The target was an anti-sigma factor antagonist from Pseudomonadota.

Target sequence: MNIDVDRRDEAIVATVQAPRLDAAQASAFRTALLDVVKDGPTARLVLDLQAVKMIDSSGLGVLVSVLKSMGGRGSIAIAGASAAVQGVFKLTRLDRVFPLHDSVAAALAA

Starting antibody Fv, with heavy and light chains each numbered sequentially: VH: QVQLVESGGGVAQPGRSLRLSCAASGFTFDKRGMHWVRQAPGKGLEWVAGITSQGEAPYYTDSVKGRFTISRDNSRSTLYLDINSLRAEDTAVYYCARLAFGYGGRGLALWGLGTLVTVSS VL: DIQVTQSPSSLSAFVGDRVTITCRASQGIGYNRNWYQQKPGRAPKLLISSASRLQRGVPSRFTASGSGTHFTLTISSLQPEDFATYYCQQYRRGFLYAFGGGTKVDIK

This is the structural model for those sequences.
Amino acid sequence: MNIDVDRRDEAIVATVQAPRLDAAQASAFRTALLDVVKDGPTARLVLDLQAVKMIDSSGLGVLVSVLKSMGGRGSIAIAGASAAVQGVFKLTRLDRVFPLHDSVAAALAA
Amino acid sequence: QVQLVESGGGVAQPGRSLRLSCAASGFTFDKRGMHWVRQAPGKGLEWVAGITSQGEAPYYTDSVKGRFTISRDNSRSTLYLDINSLRAEDTAVYYCARLAFGYGGRGLALWGLGTLVTVSS
Amino acid sequence: DIQVTQSPSSLSAFVGDRVTITCRASQGIGYNRNWYQQKPGRAPKLLISSASRLQRGVPSRFTASGSGTHFTLTISSLQPEDFATYYCQQYRRGFLYAFGGGTKVDIK
Repeated sequence: MNIDVDRRDEAIVATVQAPRLDAAQASAFRTALLDVVKDGPTARLVLDLQAVKMIDSSGLGVLVSVLKSMGGRGSIAIAGASAAVQGVFKLTRLDRVFPLHDSVAAALAA
Repeated sequence: QVQLVESGGGVAQPGRSLRLSCAASGFTFDKRGMHWVRQAPGKGLEWVAGITSQGEAPYYTDSVKGRFTISRDNSRSTLYLDINSLRAEDTAVYYCARLAFGYGGRGLALWGLGTLVTVSS
Repeated sequence: DIQVTQSPSSLSAFVGDRVTITCRASQGIGYNRNWYQQKPGRAPKLLISSASRLQRGVPSRFTASGSGTHFTLTISSLQPEDFATYYCQQYRRGFLYAFGGGTKVDIK
């Protein structure tokens, strides 16, 4: 899975270039994200989903499992998700676990 | 040698403008968030402004919003603070500062020596 | 936005004394608190980050603790080089920083 990674002082900014985060993509998505956060339990990840058109329960499950691997001091924020994708987070109440932001800049502000 | 060097301070009249500069060396500037902190003579520290490593998100304390602009030129490894509509209460030593490495602390570990801005009529 | 109050504003102490400096934040801050030391004519020095993480080269006599809105810096046995002004700091949303008013520690 193509994920563009920019490691900064304030966060790791990871941009998902895949259009779908579903059961077919879940294994590749998990492997790519675990590699992004592998170096520390205190990582702050800003996940830019602007290219993602669809996410299902499998994709959301990957985010939960990666957050757990980061321990109590790691975090994942979502940036640039479409209204449809944001709706999936809100319907599942995962917007309480993964803060949603309109842009990477807004997520870095939080 | 890792260092931050501020410049551009001096004496100015109220209502005028100044640009402060902070030259960074010895580290990868474009991966580091940067901040301005000021200290009025005989007073405590006041955080003024901060900016993300790529300049996407400038932040300001309430007392300077609308008058101060933080910016950076990563190709020149330089941080700026444009201070407009200077007031007497802006009189201070201005420090540039860089975050500690890592996400957890967000403490300001590297500081310059400061540049003095004096606003008097 | 962020309000932090620090007490005392000054204190006098003998070498070897235990010194405690207190800060209160307007809301709970988790690990978002730092401590600085500043000597006259010098830039501040970061002592403690992430609530309790001692910076490299800082003596172990410096410790920080606290929960909720209340946090402290303790110097277990004050040394001559520790006479300085100390600042607590809180941040929110990663970039919004607030310093306490400072505590000047003087020789008695």

All structures and effects reported here came from a structural model and remain plausible but untested predictions.

The first variant carried heavy L99→I/F101→A/R106→L. L99 had rested against target D9, F101 had grazed it, and R106 had lain against target E10, near R44. Predicted binding was much weaker than for the starting design, which served as the reference. No reliable complex emerged. Removing a positive charge beside acidic residues may have contributed, but the substitutions could not be separated.

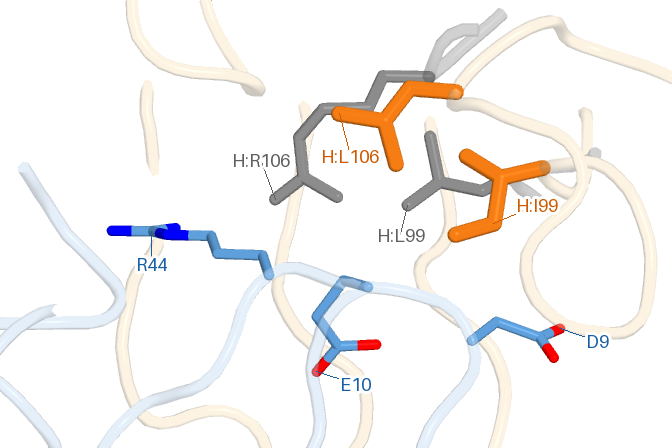
Heavy R106→L and L99→I near target D9, E10 and R44, with old side chains in gray, new ones in orange and target residues in blue. Throughout, dashed lines are the polar contacts of just the one model drawn; the discussion ignores those that don't recur across predictions.

Heavy R106→P was combined with light F95→T, replacing two side chains that leaned on target E10. The variant was predicted to bind worse, and its placement was uncertain. Both replacements were shorter and might have left E10 less covered.

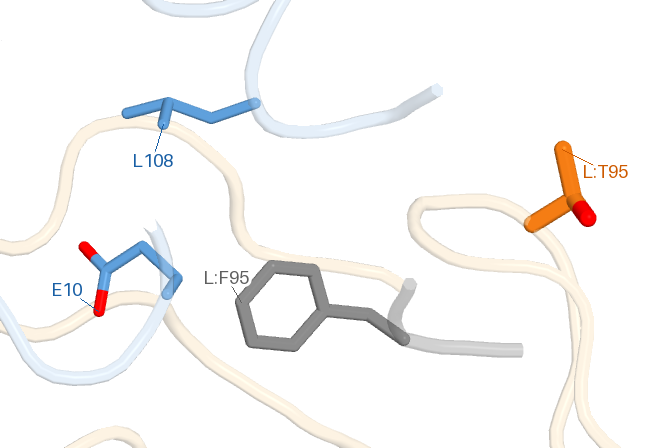
Light F95→T, overlaid on the reference pose, with target E10 and L108.

In heavy R32→V/Y59→D/Y103→I, R32 had formed a salt bridge with target D9, Y59 had hydrogen-bonded to the backbone of target A109, and Y103 had covered target D9, A11, I12 and A43. Predicted affinity fell sharply, with no dependable binding geometry. The loss of a charge pair or of either aromatic ring could have been responsible.

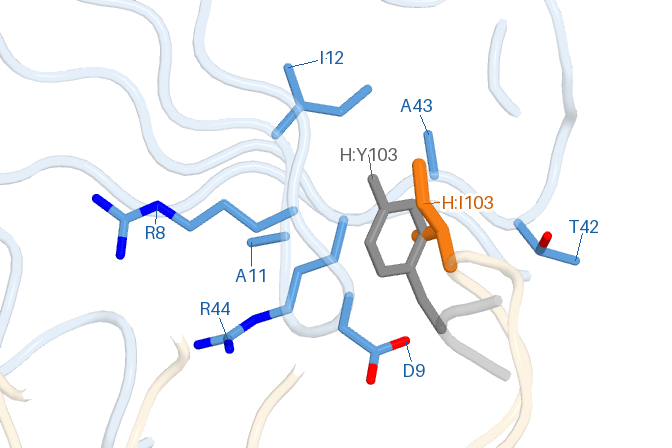
Heavy Y103→I, overlaid on the reference pose, with target D9, A11, I12 and A43.

Light R93→D reversed the charge of a residue that touched target A110. This was computed to be unfavorable, and the model could not settle on a complex. A carboxylate may have been poorly suited to a site near the end of the target chain and the acidic E10.

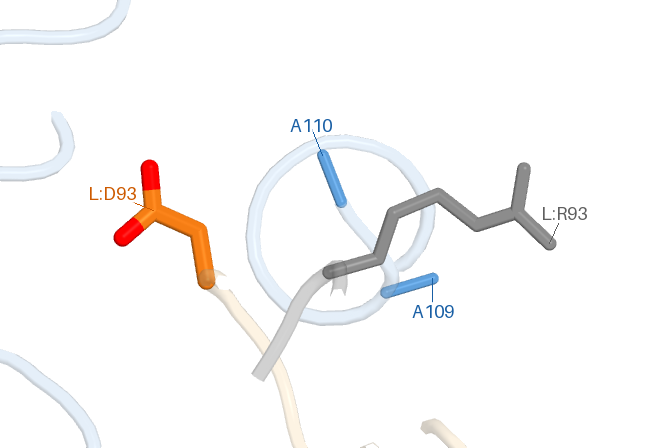
Light R93→D beside target A109 and A110.

Heavy K31→D/Y59→F was paired with light F95→Y. K31 had made a salt bridge with target D6 and a backbone hydrogen bond with D9, while Y59 and F95 had contacted target A109 and E10, respectively. The variant was predicted to bind far worse and could not be placed reliably. An aspartate facing D6 would probably be repelled, although Y59 also lost its hydroxyl.

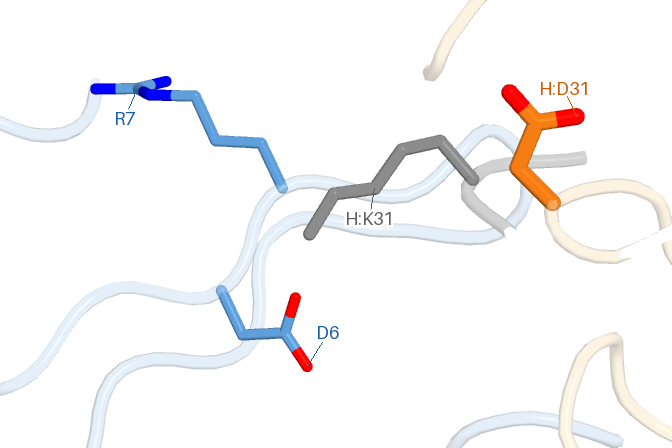
Heavy K31→D with target D6 and R7.

Heavy R32→E/Y59→E/L99→V altered two neighbors of target D9 and the tyrosine against target A109. Predicted binding was much weaker, and the docking was unresolved. Adding acids near the target's D9–E10 loop was a plausible cause, as was losing the tyrosine ring.

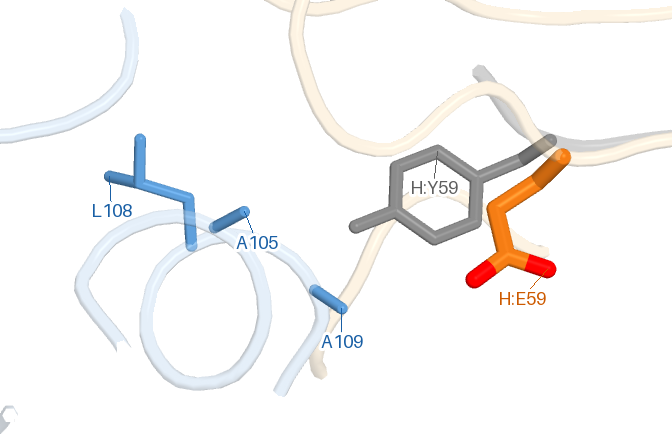
Heavy Y59→E, overlaid on the reference pose, with target A105, L108 and A109.

Heavy Q54→S/F101→M replaced a glutamine lying along target R8 and a phenylalanine at the fringe of target D9. Predicted affinity fell. No trustworthy pose resulted, and the modest original contacts offered little explanation.

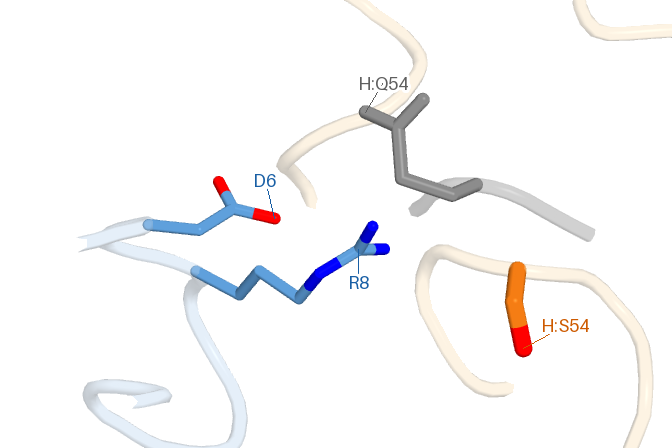
Heavy Q54→S with target D6 and R8.

Heavy G33→S/Q54→K involved the same glutamine and a glycine whose backbone hydrogen-bonded to target D9. This variant was predicted to bind better and became the reference. S33 kept the backbone bond and added a side-chain hydrogen bond to D9, while K54 still lay along target R8. The small hydroxyl group probably helped to satisfy the D9 carboxylate, though the two substitutions were not tested apart.

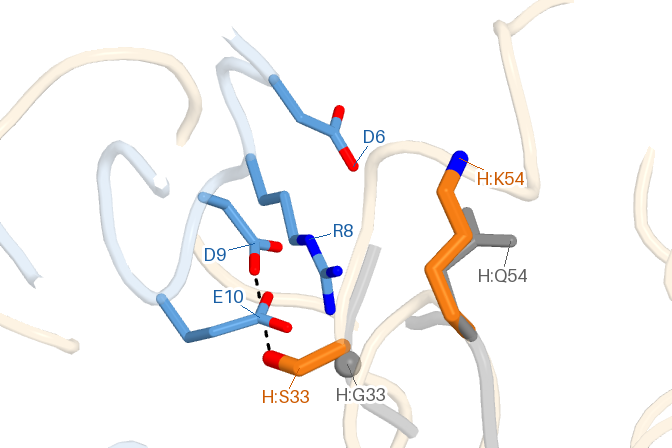
Heavy G33→S/Q54→K with target D6, R8, D9 and E10.

Heavy R32→H/S33→V changed the salt-bridging arginine and the hydrogen-bonding serine at target D9. Predicted affinity was about the same, and the reference was kept. In a shifted pose, H32 hydrogen-bonded to D9, V33 retained the backbone bond and pressed against D9 and E10, and heavy Y103 reached target P41. These contacts may have offset the lost polar interactions.

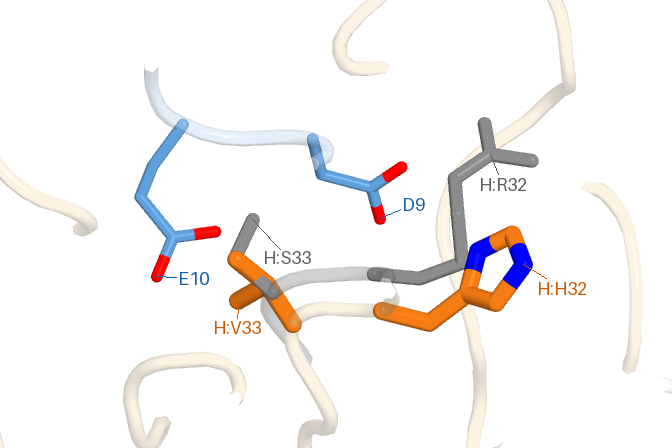
Heavy S33→V and R32→H with target D9 and E10.

In heavy K54→Y/R106→F, K54 had flanked target R8, and R106 now only brushed target D9, E10 and R44. The pair was computed to be unfavorable. Y54 spread across target R8, V104, A105 and L108, and heavy D30 and S53 gained hydrogen bonds to R8, but F106 made no persistent contact. Heavy E56 lost its salt bridge to R8, and heavy T52 left L108. The bulky tyrosine may have disrupted more than it added, or the lost positive charges may have mattered.

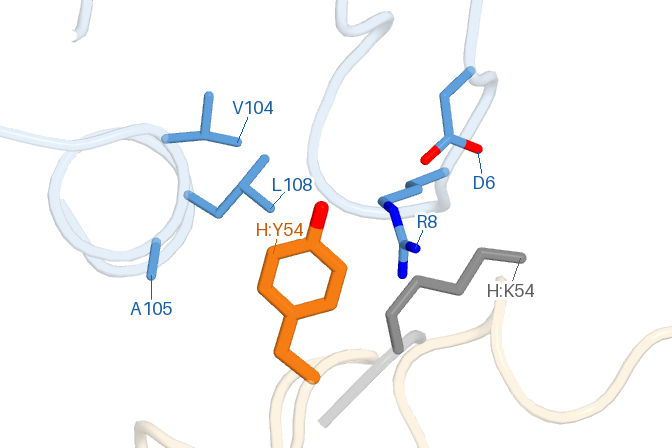
Heavy K54→Y with target R8, V104, A105 and L108.

Heavy K54→A alone truncated the side chain beside target R8. Predicted binding was essentially unchanged, so K54 stayed. A54 scarcely reached R8, suggesting that the lysine contributed little and that S33 was the likelier source of the earlier gain.

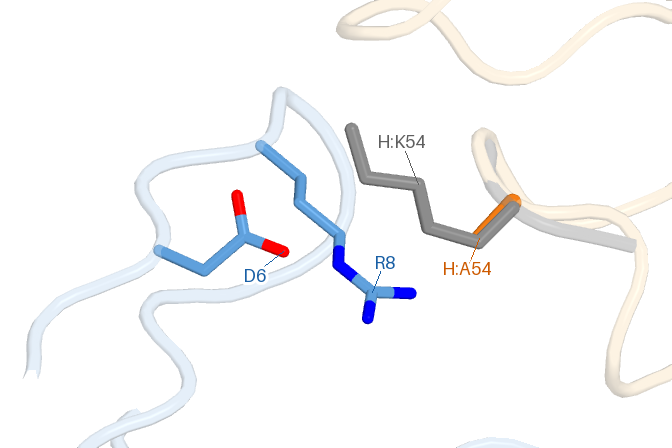
Heavy K54→A with target D6 and R8.

Light Y97→V replaced a residue with no stable target contact. The substitution was computed to be neutral and was not retained. V97 also stayed clear of the target, consistent with a position outside the interface.

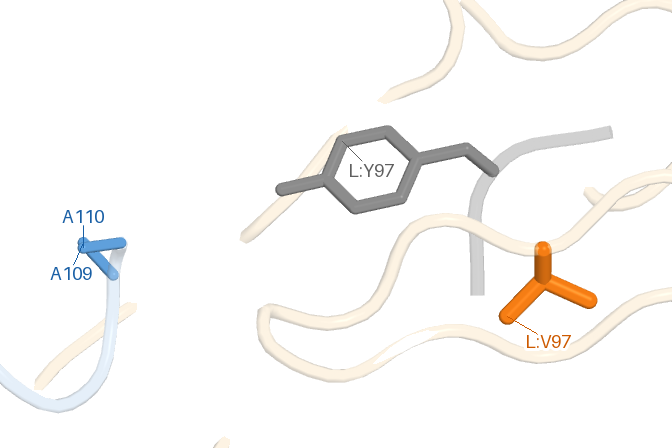
Light Y97→V with target A109 and A110.

Heavy S33→N/Y59→S was combined with light Y31→R. These residues had contacted target D9, A109 and R73, respectively. Predicted affinity dropped steeply, and no credible pose was found. Asparagine may have crowded D9, serine lacked the reach of Y59, and arginine could have repelled R73.

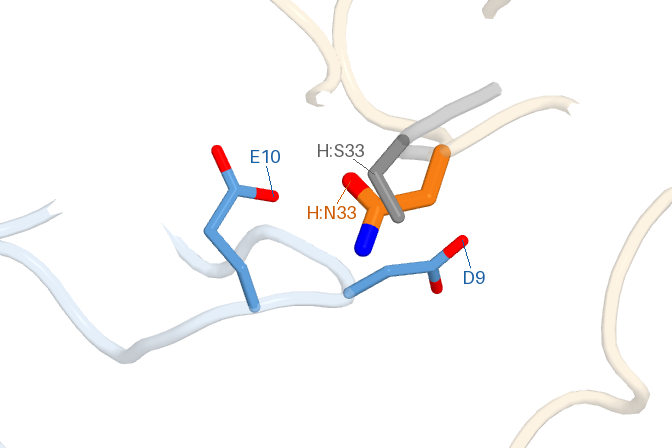
Heavy S33→N with target D9 and E10.

Light F95→W enlarged a ring that, in this reference, only skimmed target L108. Predicted binding was stronger, and the variant became the new reference. W95 lay against target E10 and A109 and hydrogen-bonded to the L108 backbone. The indole probably suited this helix end because it offered both a broader surface and an NH donor, which phenylalanine lacks.

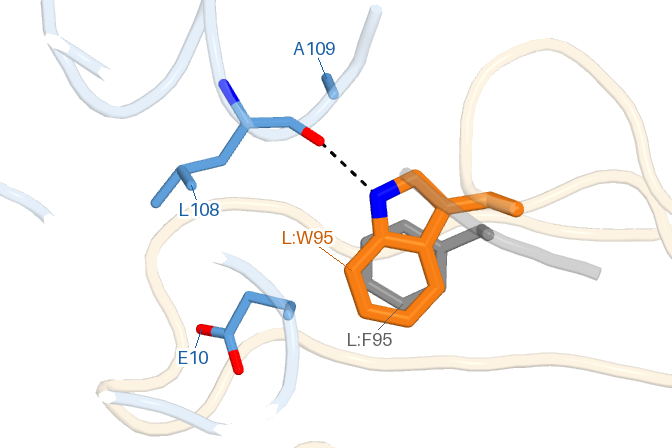
Light F95→W with target E10, L108 and A109.

Heavy E56→L was joined with light Y31→F/R93→F. E56 had formed a salt bridge with target R8 and touched A105, despite lying near the like-charged E10. Y31 had rested on target R73, and R93 had grazed A110. The variant was predicted to bind much worse, with no well-defined complex. All three substitutions removed polar groups, and the lost pairing with R8 was one likely cost.

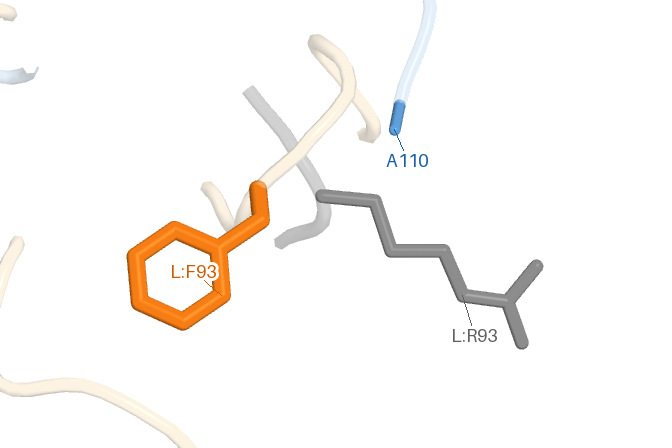
Light R93→F, overlaid on the reference pose, with target A110.

Heavy K31→H/R32→H, together with light S50→Y, replaced the residues salt-bridged to target D6 and D9 and a serine at the edge of target R73. This was computed to be strongly unfavorable. H31 kept only the backbone bond to D9, H32 scarcely met D9 and E10, and Y50 remained marginal to R73. Histidine is largely uncharged at neutral pH. Because H32 had been tolerated alongside V33, losing both salt bridges without compensation seemed the likely cause.

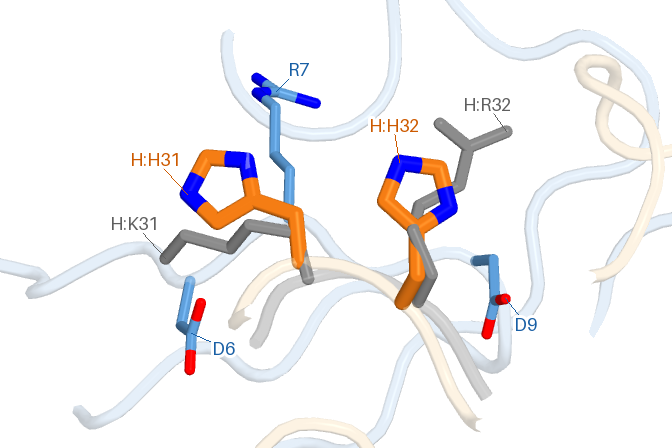
Heavy K31→H/R32→H with target D6, R7 and D9.

Heavy F101→Y added a hydroxyl to a ring that no longer touched the target consistently. Predicted affinity held steady, and the reference stood. Y101 likewise found no lasting partner.

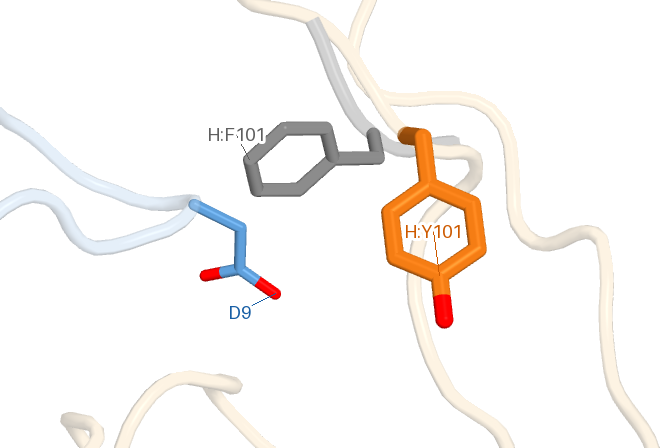
Heavy F101→Y near target D9.

Heavy A57→V/L99→R was combined with light L96→G. A57 had just reached target A105 and A109, L99 had rested on target D9, and L96 had no stable contact. The variant was predicted to bind better and replaced the reference. V57 fitted against target A105, L108 and A109, R99 hydrogen-bonded to the D9 backbone, and G96 remained out of contact. Heavy T52 gained contact with target E10, while heavy K54 and light R93 came near the like-charged target R8 and R44. Fuller hydrophobic packing on the helix and a cationic donor at the acidic loop could both have helped, but neither was isolated.

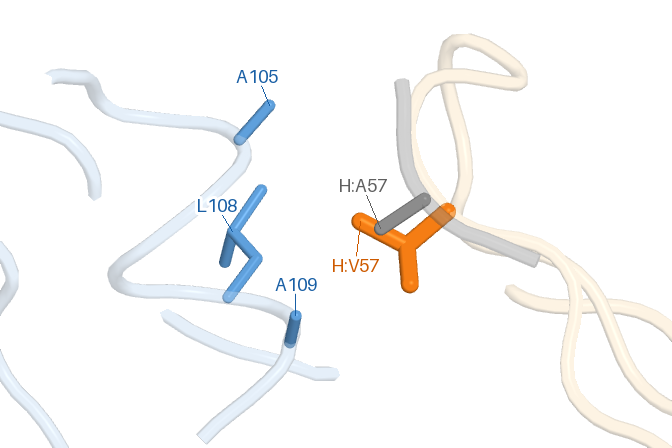
Heavy A57→V with target A105, L108 and A109.

This was the best design overall, carrying heavy G33→S/Q54→K/A57→V/L99→R and light F95→W/L96→G. It was predicted to bind far better than the starting design, with a confidently modelled interface.

Final sequence: VH: QVQLVESGGGVAQPGRSLRLSCAASGFTFDKRSMHWVRQAPGKGLEWVAGITSKGEVPYYTDSVKGRFTISRDNSRSTLYLDINSLRAEDTAVYYCARRAFGYGGRGLALWGLGTLVTVSS VL: DIQVTQSPSSLSAFVGDRVTITCRASQGIGYNRNWYQQKPGRAPKLLISSASRLQRGVPSRFTASGSGTHFTLTISSLQPEDFATYYCQQYRRGWGYAFGGGTKVDIK

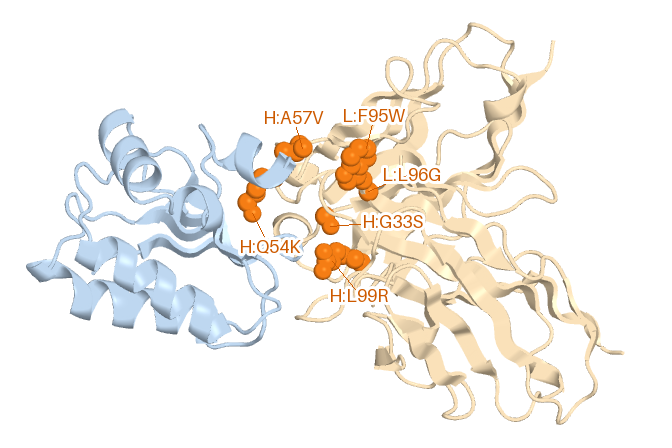
The final complex, with the target in pale blue, the binder in pale orange and side chains that differ from the start as orange spheres.

The predictions favored a binder that surrounded the target's D6–E10 segment with complementary charges and hydrogen bonds. In the final model, heavy K31 and K54 paired with target D6, heavy R32 with D9, and heavy E56 with R8, although position 54 had earlier tolerated alanine. Small hydroxyl side chains at heavy 33 and 53 bonded to D9 and E10, and heavy R99 reached the D9 backbone.

On the target's A105–A109 helix, the model favored compact hydrophobic packing from heavy V57 and a backbone hydrogen bond from heavy Y59 to L108. Tryptophan was preferred at light 95, though its contacts were not evident in the final model. Light Y31 held target R73 through packing and a backbone hydrogen bond.

The predictions argued against an acid at light 93 and, less directly, against acids at heavy 31 and 32 or removal of both positive charges there. Every variant that replaced heavy E56, Y59 or R106 or light Y31 was predicted to bind worse, though always with other substitutions present. Single changes at heavy 101 and light 97, which lacked stable target contacts, brought no predicted benefit.